# Design review: a minibinder for an archaeal nucleotidyltransferase domain

This site asked a binder to match mixed chemistry: exposed hydrophobic side chains lay between a glutamate-rich helix, several loops and a short strand offering hydrogen bonds. The target was a nucleotidyltransferase domain-containing protein from Candidatus Nanohaloarchaeota archaeon SVXNc, and the 71-residue binder met it with two helices.

Target sequence: MYIASDEEIQEFADKATELLDGRVQKIILYGSYARNEHTPGSDIDLLILVDEKNGYDRERVSELAGKWFEERNLLFSPTVLEVQDFNEKLKAGYSFHENVDDEGIEI

Starting binder: HNEEEEERRMMIIIQLIMIIKFAQFLYRDFILEAEEEEGEEDEEQARVRREVLARALRRAARVLRRVLAQA

In silico complex, binder last:
Amino acid sequence: MYIASDEEIQEFADKATELLDGRVQKIILYGSYARNEHTPGSDIDLLILVDEKNGYDRERVSELAGKWFEERNLLFSPTVLEVQDFNEKLKAGYSFHENVDDEGIEI
Amino acid sequence: HNEEEEERRMMIIIQLIMIIKFAQFLYRDFILEAEEEEGEEDEEQARVRREVLARALRRAARVLRRVLAQA
Repeated sequence: MYIASDEEIQEFADKATELLDGRVQKIILYGSYARNEHTPGSDIDLLILVDEKNGYDRERVSELAGKWFEERNLLFSPTVLEVQDFNEKLKAGYSFHENVDDEGIEI
Repeated sequence: HNEEEEERRMMIIIQLIMIIKFAQFLYRDFILEAEEEEGEEDEEQARVRREVLARALRRAARVLRRVLAQA
């Protein structure tokens, strides 16, 4: 109840990949779902890494998250970042990027 | 029963918290990140962002009305 299955998370990820026109390199589940510490109503944190951001990418994935919240009671929290920027900040030691690298699950 | 009513109240609270979290997600996406990109955004991109935000807010309002109707 208000907890997404692995299949539902993959369905969202597949749909997001379609919306971003094949520019998705990988999608990483992180946060409480990745740690298996999630509870009913927990955000489903997804990092969507693309080659190059389009000016509408944020809007497209946010629209999808809103549809899934209203229609399925699942609270996705997607973030779109360029893979090169993510890798550079990971190498620089930023805590968010290190946490995702440590706990994240590629889906 | 008291147990049944308390479970119903808990489910309503969870749904209200989810609505708040969705609003926080929209604030992050459409307010904070848009401010960082404001100087690079053309007028058409700004219009699309406003339309998407407006739809998201209407969606959140529909969810809130459903939750309140259950109360």

Every verdict on binding, like every structure, came from computational prediction rather than measurement.

## Target Phe69, Glu70 and the nearby strand

The first mutant was F22Q+R49P. Binder Phe22 had rested on target Gly66, Phe69 and Leu75, and binder Arg49 on target Glu59, near Arg58. For this binder, the pair was predicted to hinder binding severely. No reliable pose emerged. Lost aromatic packing or a proline disrupting the second helix could each have been responsible.

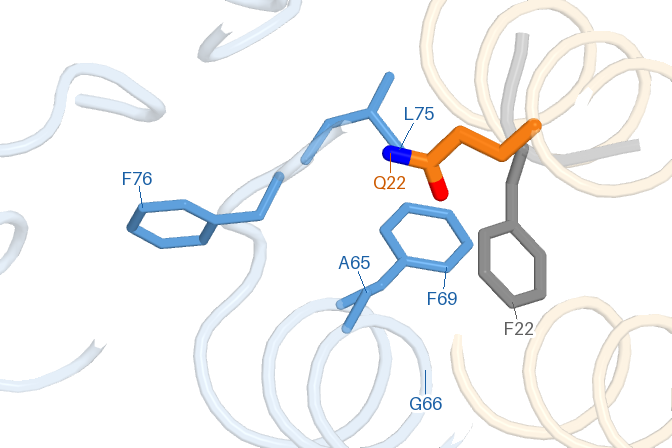
F22Q overlaid on the earlier pose near target Gly66, Phe69 and Leu75, with the old side chain gray, the new one orange and target residues blue. Only one of the repeated predictions is pictured each time, with dashes for its possible hydrogen bonds; the discussion ignores those that don't recur across predictions.

R59F+R66T replaced binder Arg59, which formed salt bridges with target Glu63 and Glu70, and binder Arg66, which hydrogen-bonded to the Glu70 backbone. Carrying both, the binder was predicted to bind far worse than the start. Its placement became uncertain, plausibly because it had lost positive charges facing an acidic helix.

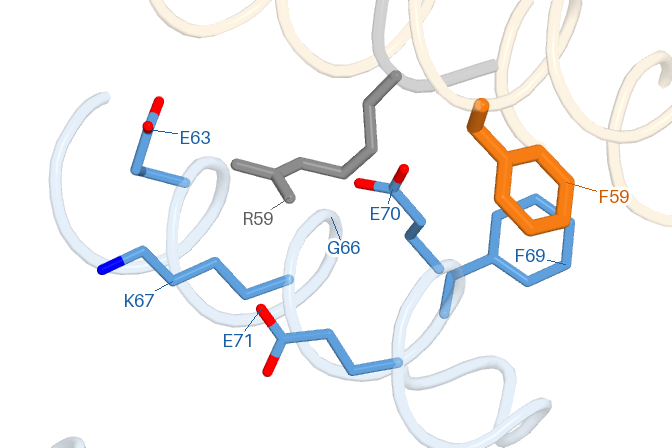
R59F overlaid on the earlier pose near target Glu63, Lys67 and Glu70.

M18E changed a methionine nestled among target Tyr2, Gly41, Phe69, Asn73 and Leu75. As modeled, it appeared to impair binding greatly. No dependable bound arrangement was found, suggesting that this largely hydrophobic pocket tolerated a carboxylate poorly.

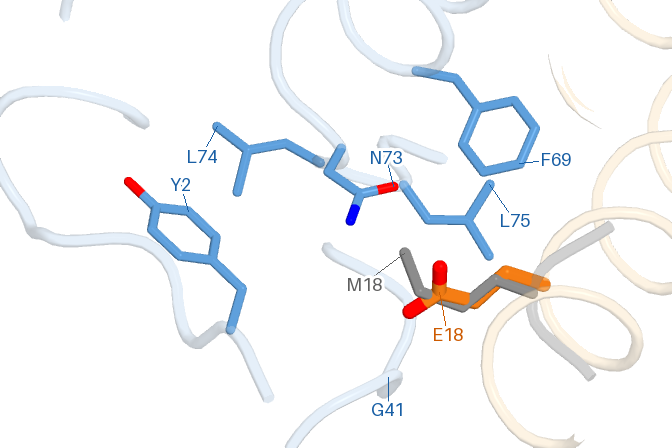
M18E among target Tyr2, Phe69 and Leu75.

F25R+R49Y altered binder Phe25, which lay against target Ser62, Ala65, Ser77 and Pro78, and the arginine beside target Glu59. With these swaps, the binder was expected to bind much less tightly. Binder Arg25 hydrogen-bonded to the Pro78 backbone and Tyr49 still touched Glu59, while binder Arg28 lost its bonds to the strand. This mutant alone could not apportion the blame.

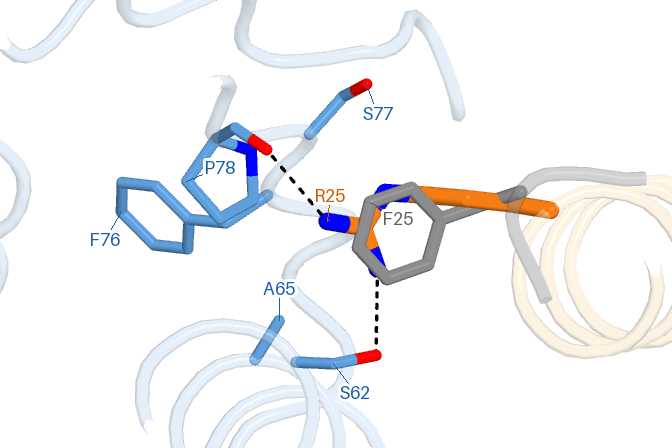
F25R beside target Ser62, Ser77 and Pro78.

R66A removed the side chain that bonded to the backbone of target Glu70. By prediction, this mutant should have bound less avidly than the start. Alanine made no lasting contact, so the lost hydrogen bond or positive charge probably mattered.

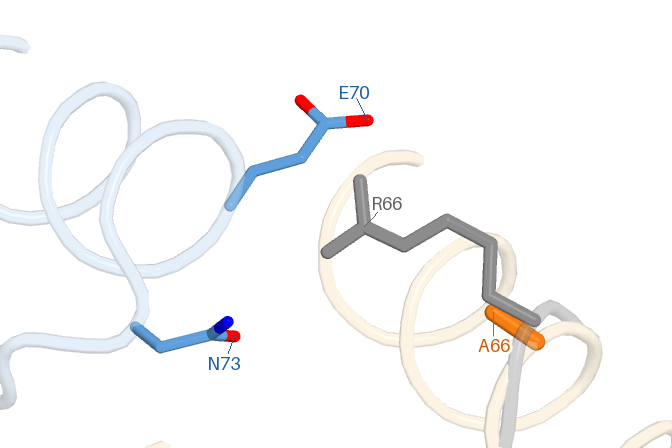
R66A near target Glu70 and Asn73.

F25R alone replaced the ring lying between target Ser62 and Pro78. Against the start, the predicted advantage went to the mutant, which became the best design so far. Binder Arg25 kept the packing on target Ser77 and Pro78 and hydrogen-bonded to both, apparently outweighing bonds lost by binder Arg28 and Asp29. This implicated R49Y in the earlier loss, at least alongside Arg25, though the contacts did not show why.

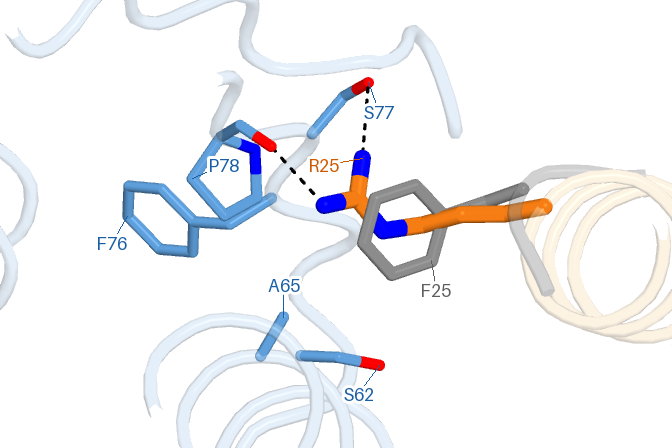
F25R with target Ser62, Ala65, Ser77 and Pro78.

## Target Glu63 and the loops around Tyr2

On the F25R background, E7I+R55K changed binder Glu7, which had no stable partner on the target, and Arg55, which formed a salt bridge with target Glu63. The pair was computed to be roughly binding-neutral and was not kept. Ile7 stayed out of contact and Lys55 only grazed Glu63, suggesting that this bridge contributed little.

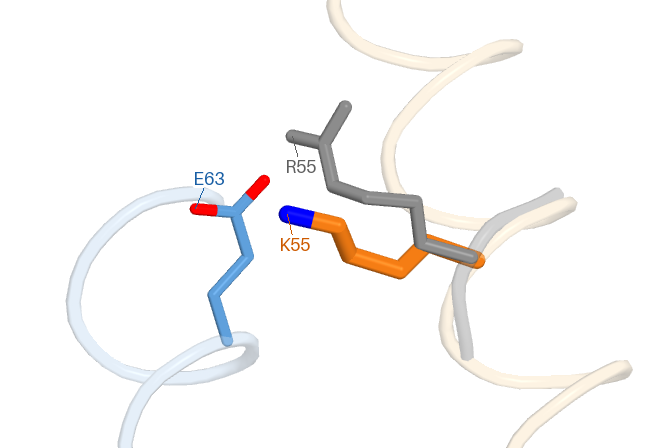
R55K opposite target Glu63.

Q15R+A56L replaced a glutamine hydrogen-bonded to target Tyr2 and an alanine without persistent contact. Carrying these swaps, the binder was predicted to bind better than the best design so far, and both were carried forward with F25R. Binder Arg15 lay against Tyr2 and bonded to target Asn73, Leu56 reached target Ser62, and Arg25 gained a bond to target Thr79. The new polar contacts, the fuller packing or both may have helped.

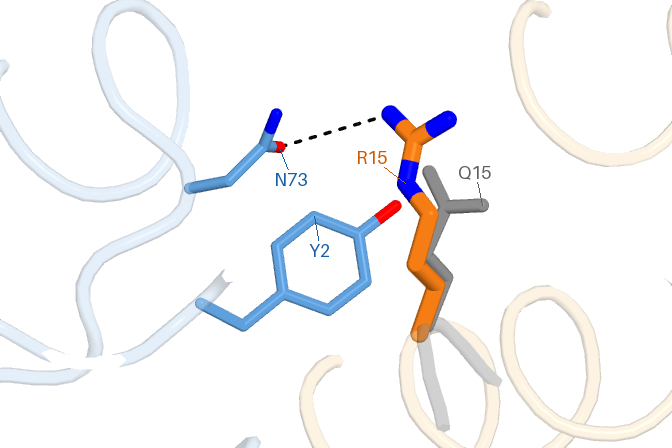
Q15R beside target Tyr2 and Asn73.

R55Y+L56M exchanged the arginine paired with target Glu63 and the new leucine on target Ser62. In the model, the combination appeared to impair binding. Binder Tyr55 scarcely reached Glu63, while Met56 spread across target Ser62, Glu63 and Gly66. Since lysine had been tolerated at 55, the cost may have come from losing the charge there or from methionine's flexibility.

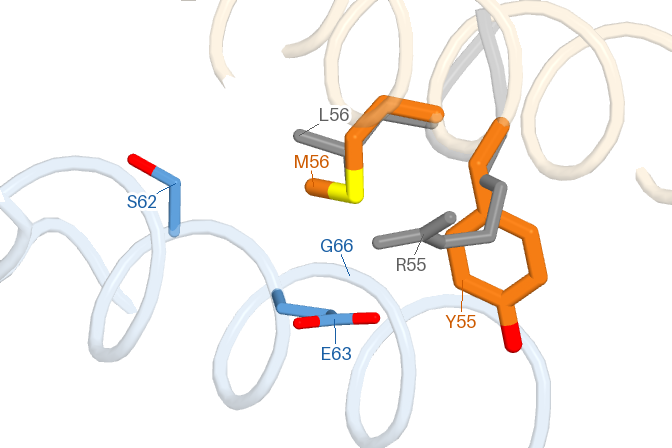
R55Y+L56M facing target Ser62, Glu63 and Gly66.

## Around target Arg58

F30W+E37Q changed binder Phe30, seated against target Arg58, Glu59 and Ser62, and binder Glu37, salt-bridged to Arg58. With both, the binder was expected to bind far less tightly. Trp30 found no steady contact and Gln37 merely brushed target Gly55. The larger ring may not have fitted, although the lost bridge was an equally possible cause.

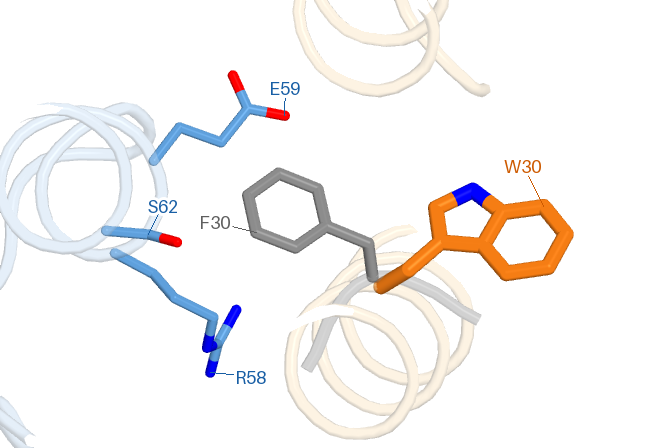
F30W near target Arg58, Glu59 and Ser62.

D29Q altered a residue whose backbone bonded to target Arg58. According to the prediction, this mutant should have bound much as the best design so far did, and it was not retained. Binder Gln29 preserved that bond and added one to the backbone of target Pro78. A contact made through the main chain could explain the tolerance, but the extra bond brought no evident gain.

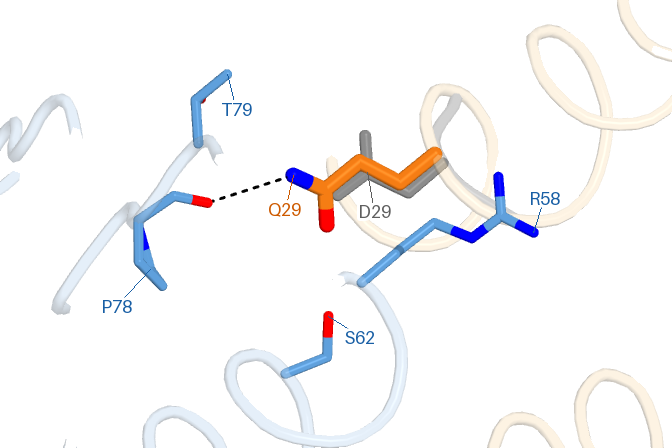
D29Q with target Arg58, Ser62, Pro78 and Thr79.

## The patch formed by target Phe69 and Leu75

M18L+E33Y replaced the methionine enclosed by target Tyr2, Gly41, Phe69, Leu74 and Leu75, and a glutamate that hardly met target Arg58. The computed advantage stayed with the best design so far. Binder Leu18 remained in the pocket but lost Leu74, while Tyr33 settled on Arg58 and binder Glu37 lost its bridge there. Either leucine's shorter reach or the rearrangement around Arg58 could have been costly.

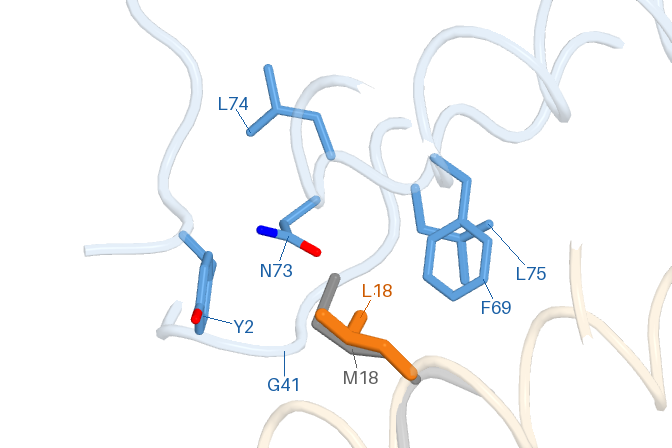
M18L among target Tyr2, Phe69, Leu74 and Leu75.

F22E+Q45K changed the ring covering target Gly66, Phe69 and Leu75, and a glutamine resting on target Tyr56. For this binder, the swaps were predicted to hinder binding greatly. Binder Glu22 retained only Phe69, Lys45 disengaged, and Arg25 traded its strand bonds for bonds to target Ser62. As with F22Q, a polar replacement probably suited the patch poorly, though neither was tested alone.

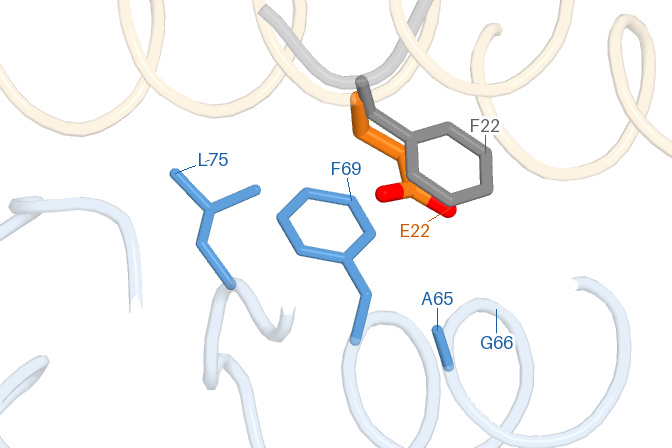
F22E beside target Gly66, Phe69 and Leu75.

## The target's strand and acidic helix

R25S shortened the arginine that lay along target Ser77 and bonded to Thr79 and the Pro78 backbone. Carrying it, the binder was modeled as binding far worse than the best design so far. Serine made no sustained contact and was presumably too short to reach the strand.

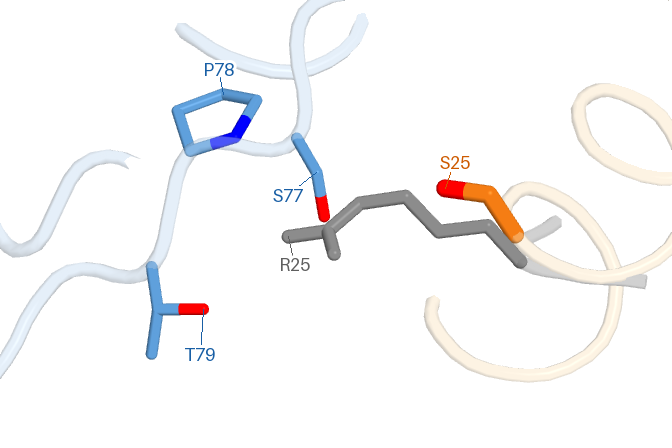
R25S opposite target Ser77, Pro78 and Thr79.

R25H replaced the same strand-bound arginine. As modeled, it appeared to leave binding essentially unaffected, and arginine was kept. Binder His25 touched target Leu75 and Ser77 and hydrogen-bonded to target Asp43. The position thus seemed to reward reach combined with hydrogen bonding, without requiring a particular partner.

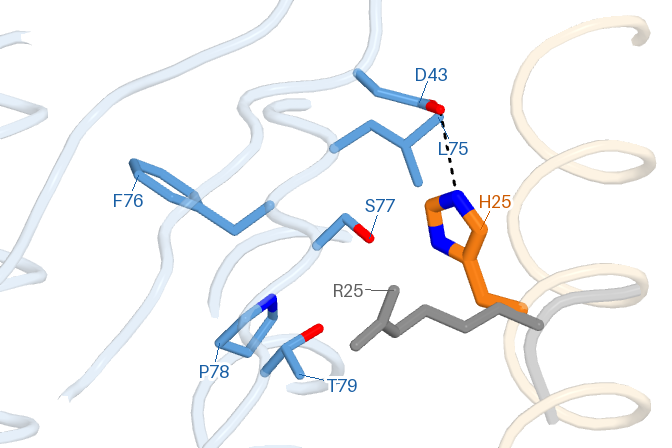
R25H near target Asp43, Leu75 and Ser77.

A34V+R59E changed an alanine at the fringe of target Arg58 and an arginine that lay over target Gly66 and Lys67 and paired with Glu70. With this pair, the binder was expected to bind much less tightly. Binder Val34 had no stable contact, and Glu59 only skimmed Gly66 and Glu70. Charge repulsion was the likelier cause, although the swaps were not separated.

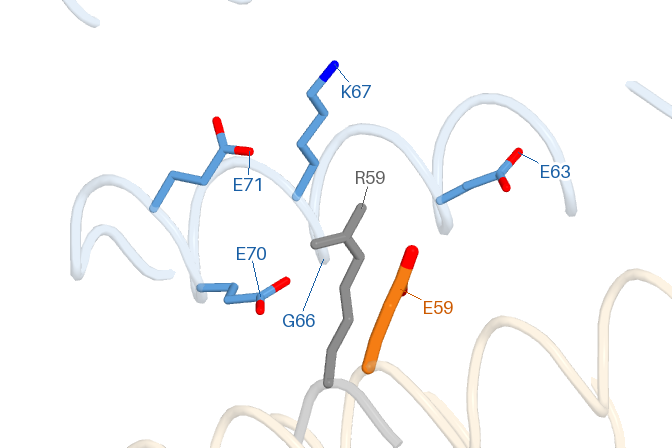
R59E facing target Glu63, Gly66, Lys67 and Glu70.

## The interface as a whole

The best design overall carried Q15R+F25R+A56L. It was predicted to bind far better than the start, with a confidently modeled interface.

Final binder: HNEEEEERRMMIIIRLIMIIKFAQRLYRDFILEAEEEEGEEDEEQARVRREVLARLLRRAARVLRRVLAQA

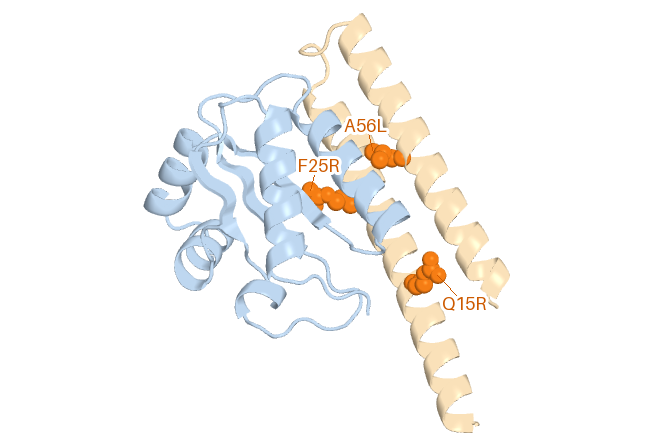
The final complex, with the target pale blue, the binder pale orange and the Q15R+F25R+A56L side chains as orange spheres.

The predictions favored a hydrophobic center, with binder Met18 and Phe22 over target Phe69 and Leu75. At binder position 25 they favored a hydrogen-bonding side chain long enough to reach the strand, either arginine or histidine. Binder Arg59 and Arg66 complemented target Glu70, while binder Phe30 and Glu37 engaged target Arg58. Binder Arg15 and Leu56 were favored as a pair. Of these preferences, only those at 18, 25 and 66 rested on single swaps.

On the binder, the predictions argued against glutamate at 18, serine at 25 and alanine at 66. Paired swaps also cautioned against polar residues at 22, proline or tyrosine at 49, and losing the positive charge at 59.